Client: A tyrosine on a helix of the target, Protein yippee-like from Tremellales, sits among several side chains of this nanobody. What surrounds it?

The target is: MGKQYRVYLAGESVFVCRQCGNHLAVGESVISKQFHGQHGRALLVDHAVNVYCGKADEREMRTGKHTVRDVSCKVCHTVLGWKYDLAYEFEQKYKENKYILEREMITERPEGRRDAKPRIEEVAMLSRRSPA

The starting nanobody is: EVQLVESGGGLVQAGGSLRLFCAASGFPFSKYPSAWLRQAPGKRREWVALIFEDGNILYAKSVKDRFTISRDNAKNTVSLQMNSLKPEDTAIYFCAKPSSPRDHKFDSWGQGTQVTVSS

Co-folded model of the target and the binder:
């Protein structure tokens, strides 16, 4: 059994997985809250933690062709959105290496918390719980 | 009628500065992101700087720390301060917005303003 690490973010706001509370992104990393996911509003963020990416997949989107990867929570394996690997239109290249997090899959923790820096904790590798 | 009108371009020596302005009208400006794009001779358009409706800003790597985008919602203007200009910054600069505030495809732009940087 290998080791798995979980990052705990700090700041005035932190976005977490709605299903399991795992930390995903600080408010400062949010580029725009007005993006769209599959079924509603989404965040474009420049950095996400505690996630893993699926296979690269080419998709024709409203804004043109992109290569993306599904982004999943490391803890509960919920698909949270996607990461842009490549944008084929020059006007869209600002998205490259950025993440979409779907609002439906995340929640914002209340403001007022302040910490000097994030922390990292070792957790059990690959959880012994089976998905249902 | 939607209008985006760029101004402030010109000829400047390398190392110099220019400030571009974009006057916007005919749409609810504060609800839209704004962008500066540029197109050099023989090249495709590329993004330069974006300011989102939330106020968050992105810069292309080639201009980061040299260019500053800003927006004045009271005057319906977006501007681009360009410092430490290089010959490779020579291009027509366009002020751009998406057709819809929820669509971040920057496919609507003005006539552009020419920036020429001499060595």
């Amino acid at each position: 059994m290998g080791k798995q690490y979980r990052v705990y973010l700090a700041g005035e706001s932190v976005f977490v997985c709605r299903q399991c509370g795992n930390h995903l992104a600080v408010g400062e990393s949010v580029i725009s809250k007005q993006f769209h996911g599959q079924h509603g509003r989404a965040l474009l963020v420049d950095h996400a933690v505690n996630v893993y990416c699926g296979k690269a997949d080419e998709r024709e989107m409203r804004t043109g062709k992109h290569t993306v990867r599904d982004v999943s929570c490391k803890v509960c394996h919920t698909v949270l959105g996607w990461k842009y690997d490549l944008a084929y239109e020059f006007e869209q290249k600002y998205k490259e290496n950025k993440y979409i997090l779907e609002r439906e899959m995340i929640t914002e923790r209340p403001e007022g918390r302040r910490d000097a820096k994030p922390r990292i904790e070792e957790v059990a590798m690959l959880s012994r719980r089976s998905p249902a | 009628e939607v209008q985006l009108v760029e101004s402030g371009g010109g000829l400047v020596q390398a190392g110099g500065s220019l400030r571009l302005f974009c006057a916007a009208s005919g749409f609810p400006f504060s609800k839209y992101p704004s962008a500066w794009l540029r197109q050099a001779p023989g090249k495709r358009r590329e993004w330069v700087a974006l300011i989102f409706e939330d106020g968050n800003i992105l810069y292309a790597k080639s201009v980061k720390d040299r260019f500053t985008i800003s927006r004045d919602n009271a005057k319906n203007t977006v501007s681009l301060q360009m410092n430490s200009l290089k010959p490779e910054d020579t291009a027509i600069y366009f002020c751009a917005k998406p057709s819809s505030p929820r669509d971040h495809k920057f496919d609507s732009w003005g006539q552009g303003t020419q920036v020429t940087v001499s060595s």

Consultant: That is target Y94, met by binder W47, L50, F52, L58 and F106. Numbering is sequential along each chain, without an antibody scheme. The structures and binding effects are all computed, so treat them as plausible estimates rather than measurements.

Client: What does the first trial, binder E53->L with H104->V, do?

Consultant: E53 in CDR2 touches target Q34, while H104 in CDR3 touches target Q34 and F35 and hydrogen-bonds through its backbone to Q92 and Y94. Predicted binding is essentially unchanged, so the start remains the working design. L53 has no steady partner, V104 keeps the Q92 bond, and binder F106 shifts from target Y94 to E91.

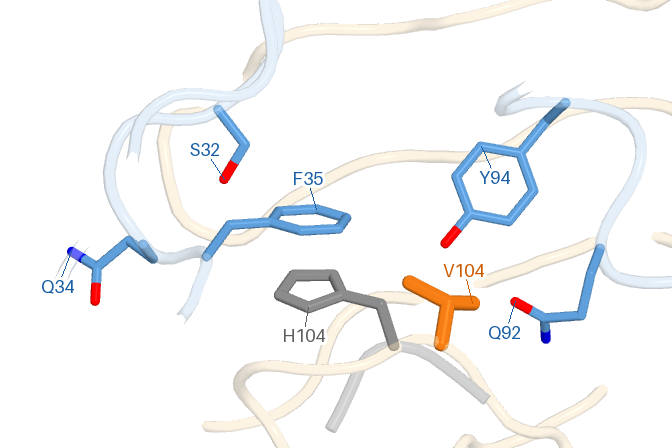
Binder H104->V is shown near target Q34, F35, Q92 and Y94, with the old side chain gray, the new orange and the target blue. In every panel, a dashed line is a polar contact in that particular model; the text counts only contacts that most of the models share.

Client: And F52->S with F106->L?

Consultant: Both rings lie against target Y94, and F52 also meets target I31 and S32. The pair is predicted to weaken binding. No reliable bound arrangement emerges; lost aromatic packing may be responsible, but neither substitution can be singled out.

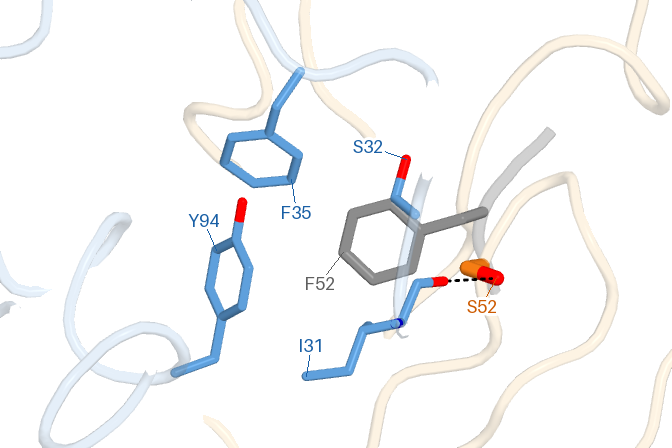
Binder F52->S appears beside target I31, S32, F35 and Y94.

Client: What about F106->H alone?

Consultant: This replaces the CDR3 ring resting on target Y94 and is predicted to destabilize the complex severely. The nanobody's placement becomes uncertain. Histidine may be too polar for this spot.

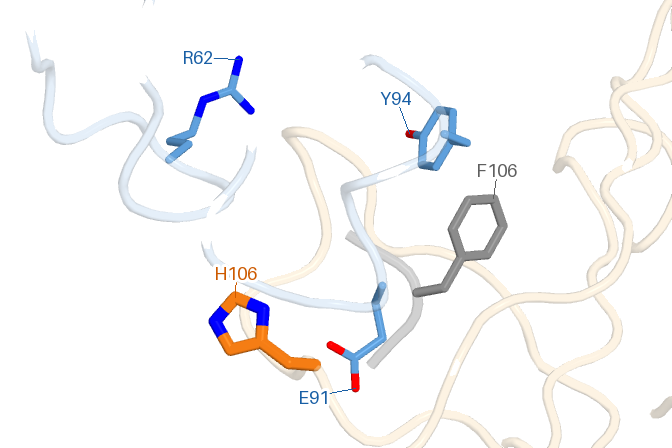
Binder F106->H is overlaid on the earlier pose near target R62, E91 and Y94.

Client: And F52->V alone?

Consultant: F52 spans target I31, S32 and Y94. The variant is expected to be a much weaker binder, with no dependable pose. Valine, like serine, probably cannot bridge that distance, though why the earlier double substitution suffers less is unclear.

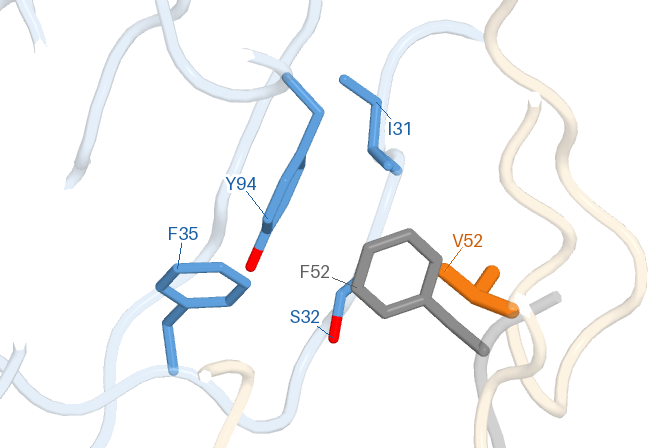
Binder F52->V is drawn with target I31, S32, F35 and Y94.

Client: How does R102->Y fare?

Consultant: R102 in CDR3 touches target H36 and sits near the similarly charged target R41. Tyrosine is predicted to strengthen binding and enters the working design. It lies against target Q34, while binder E53 gains a hydrogen bond to target S32 and binder L58 reaches target K98. Relief of charge repulsion is a likely reason.

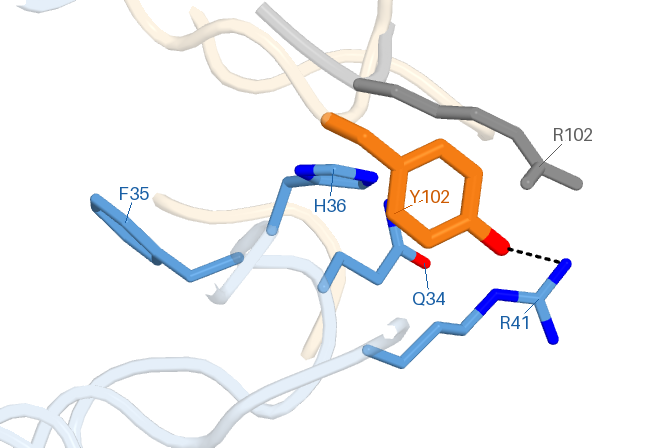
Binder R102->Y appears with target Q34, H36 and R41.

Client: What happens with N56->T?

Consultant: N56 in CDR2 hydrogen-bonds to the backbone of target V30 and I31 and leans on I31. The substitution is predicted to weaken binding and is set aside. Threonine keeps the I31 packing but loses the hydrogen bonds, which probably explains the cost.

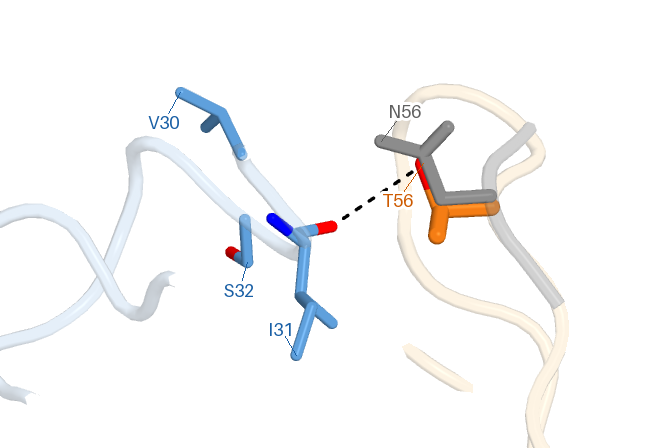
Binder N56->T is shown by target V30, I31 and S32.

Client: Suppose N56->T comes with D54->G?

Consultant: N56 has those same backbone bonds, and D54 only grazes target K33. Together they are predicted to stabilize the complex, and both substitutions carry forward. T56 touches target I31, G54 has no steady partner, and the target K98 contact disappears. Comparison with the previous trial credits glycine, which perhaps lets CDR2 turn more comfortably.

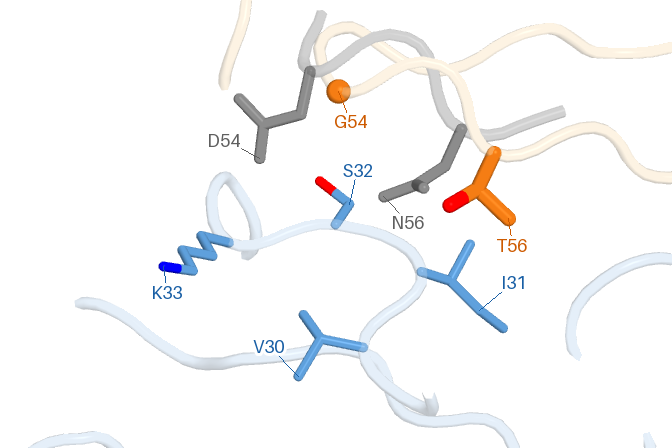
Binder N56->T and D54->G appear alongside target V30, I31, S32 and K33.

Client: Then T56->R with Y102->F?

Consultant: T56 touches target I31, and Y102 now rests against target Q34, H36 and R41. Predicted binding holds level, so neither is kept. F102 retains those neighbors; R56 adds a salt bridge to target D46 and hydrogen bonds to the backbone of target E28 and V30. The cost of immobilizing and desolvating arginine may offset them.

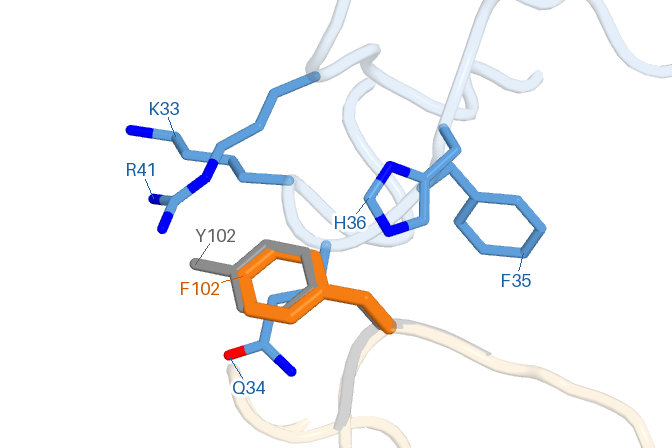
Binder Y102->F is shown near target Q34, H36 and R41.

Client: What does P101->S do?

Consultant: P101 in CDR3 hydrogen-bonds to target Q34 through its backbone. The complex is predicted to be about as stable, and proline stays. Serine makes the same bond, which suggests the side chain matters little.

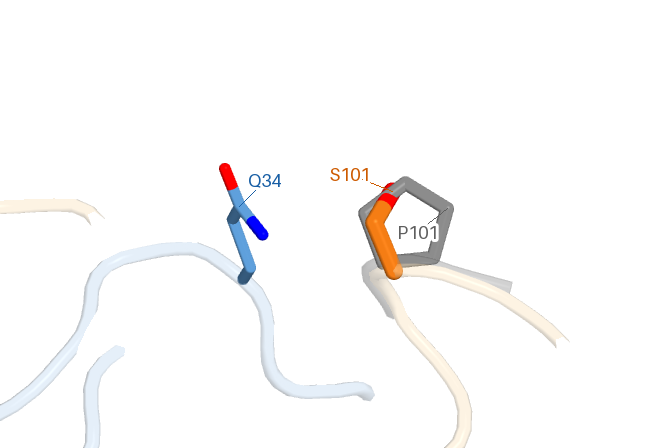
Binder P101->S is drawn beside target Q34.

Client: And L50->V with Y102->F?

Consultant: L50 in CDR2 meets target Y94, and Y102 meets target Q34, H36 and R41. An equally good binder is expected, leaving the working design unchanged. Both replacements keep their partners, so a smaller hydrophobe seems acceptable at 50. Binder L58 regains target K98, and binder H104 its backbone bond to Y94, without evident benefit.

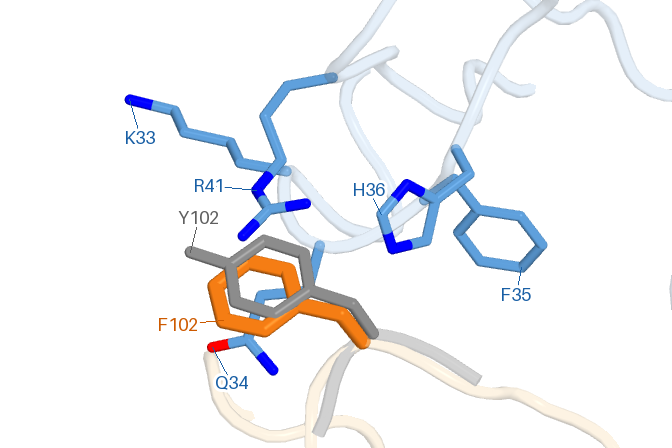
Binder Y102->F appears among target Q34, H36 and R41.

Client: How about E53->D?

Consultant: E53 now hydrogen-bonds to target S32 and the backbone of target K33, and touches Q34. Aspartate is predicted to destabilize the complex. Only the Q34 contact survives, presumably because the shorter side chain cannot reach. The earlier leucine variant had no such bonds to lose.

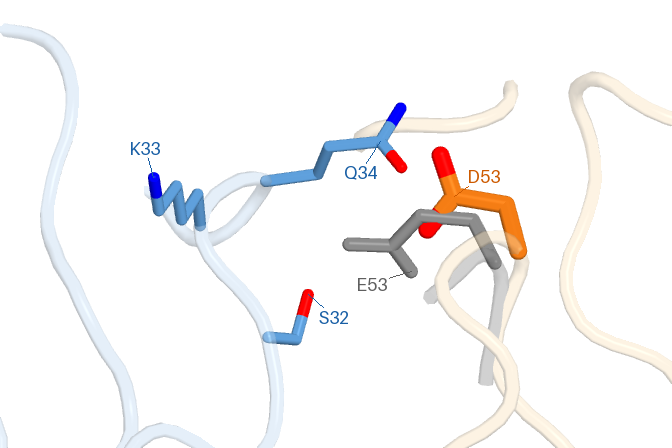
Binder E53->D is shown with target S32, K33 and Q34.

Client: What of K31->D with Y102->F?

Consultant: K31 in CDR1 bonds through its backbone to target Q34, and Y102 has its usual neighbors. Predicted binding barely moves, and neither is adopted. The contacts persist, and a backbone bond plausibly tolerates the reversed charge.

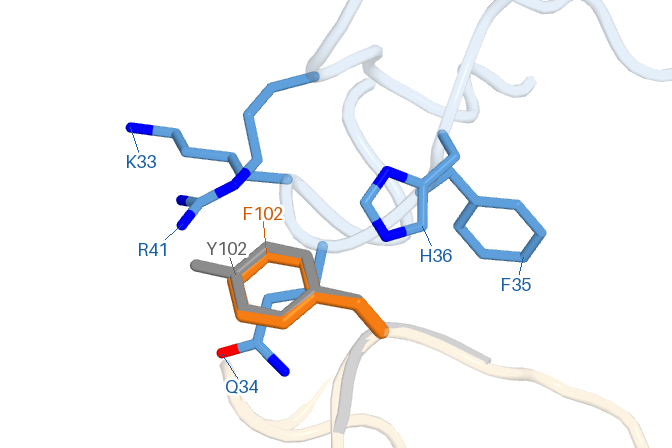
Binder Y102->F is drawn near target Q34, H36 and R41.

Client: And L50->R?

Consultant: L50 sits against target Y94. Arginine is predicted to weaken binding sharply. It still touches Y94 and bonds to the backbone of target E91, but binder W47 loses target K93, and binder H104 trades packing on target Q34 for a hydrogen bond. Unlike valine, arginine probably forces bulk and charge into a hydrophobic cluster.

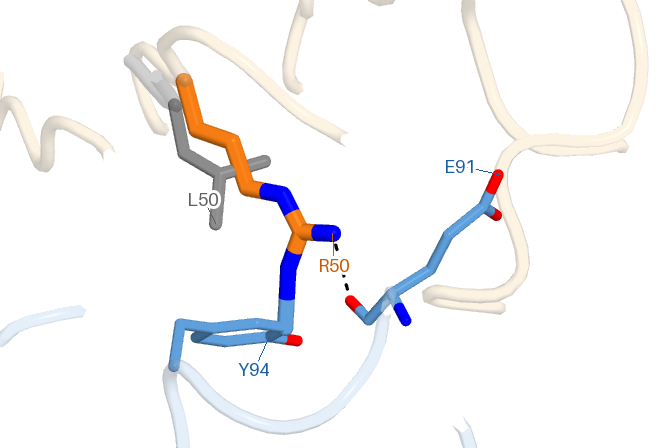
Binder L50->R appears beside target E91 and Y94.

Client: What does Y102->F do by itself?

Consultant: Y102 lies against target Q34, H36 and R41. No real change in binding is predicted, and tyrosine stays. Phenylalanine touches the same residues, suggesting the hydroxyl is dispensable.

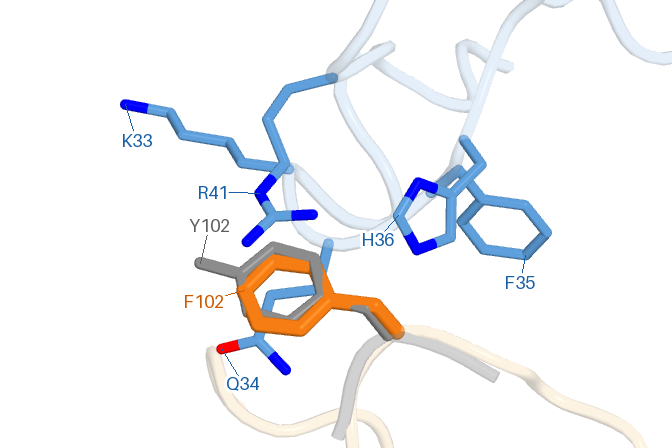
Binder Y102->F is shown beside target Q34, H36 and R41.

Client: And S34->T?

Consultant: Binder S34 in CDR1 has no consistent target contact. Predicted stability is about the same, so serine remains. Threonine also lacks a partner, which may explain the indifference.

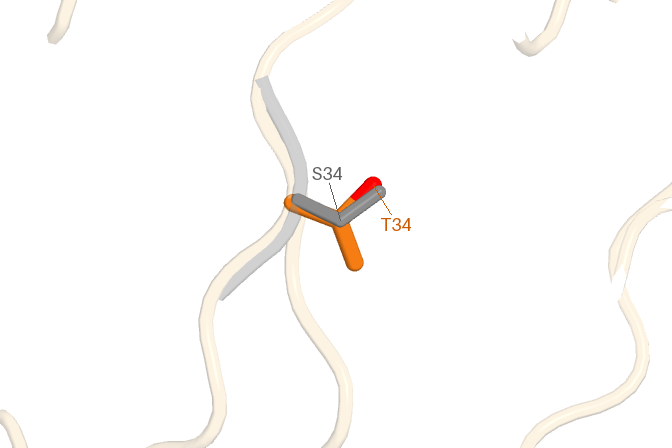
Binder S34->T is shown with no target residue close enough to draw.

Client: How does L58->Y fare?

Consultant: L58 in CDR2 rests on target Y94. A far weaker binder is expected. No trustworthy pose results; the larger, more polar ring may crowd the cluster around Y94.

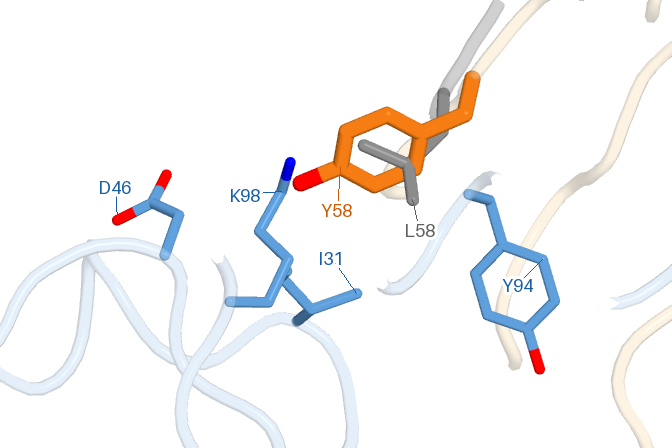
Binder L58->Y appears with target I31, D46, Y94 and K98.

Client: What about P33->V?

Consultant: Binder P33 in CDR1 makes no steady target contact. Valine is predicted to strengthen binding and joins the working design. It has no steady partner either, and binder H104 loses its packing on target Q34, so the contacts do not explain the gain.

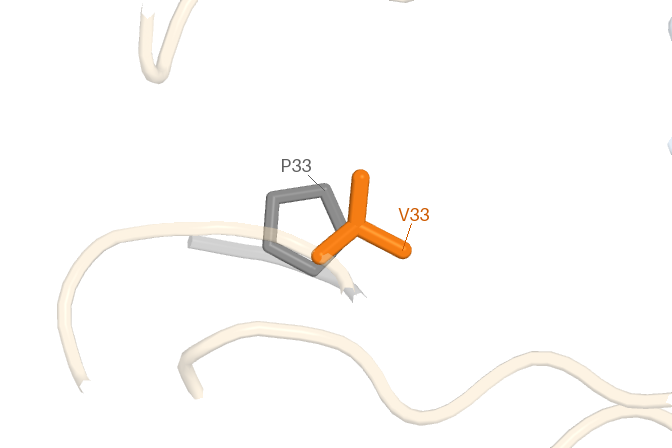
Binder P33->V is shown with no target residue within drawing range.

Client: Which design comes out best overall?

Consultant: The one carrying P33->V, D54->G, N56->T and R102->Y, which is expected to be a much stronger binder than the start.

Its sequence is: EVQLVESGGGLVQAGGSLRLFCAASGFPFSKYVSAWLRQAPGKRREWVALIFEGGTILYAKSVKDRFTISRDNAKNTVSLQMNSLKPEDTAIYFCAKPSSPYDHKFDSWGQGTQVTVSS

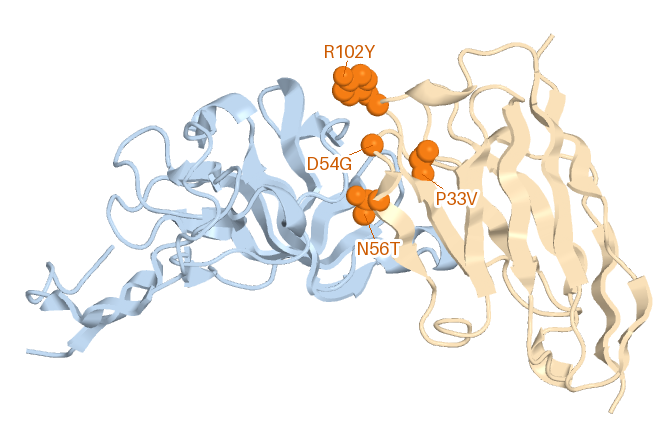
The whole final complex shows the target in pale blue and the binder in pale orange, with side chains that differ from the start as orange spheres.

Client: So what does this target want from a binder?

Consultant: The predictions favor a hydrophobic cradle for target Y94: binder W47, phenylalanines at 52 and 106, leucine at 58, and leucine or valine at 50. Along the target loop from S32 to Q34, they favor the reach of binder E53, with backbone bonds from binder positions 31 and 101. Binder 102 suits an uncharged aromatic ring beside target R41. Glycine at 54, alongside T56, and valine at 33 help the binder without steady contacts. Framework R44 and R45 form modelled salt bridges with target E89 and E91, though no trial tests them.

The predictions disfavor small side chains at binder 52, histidine at 106, arginine at 50 or 102, tyrosine at 58, a shortened acid at 53, and threonine at 56 without glycine at 54.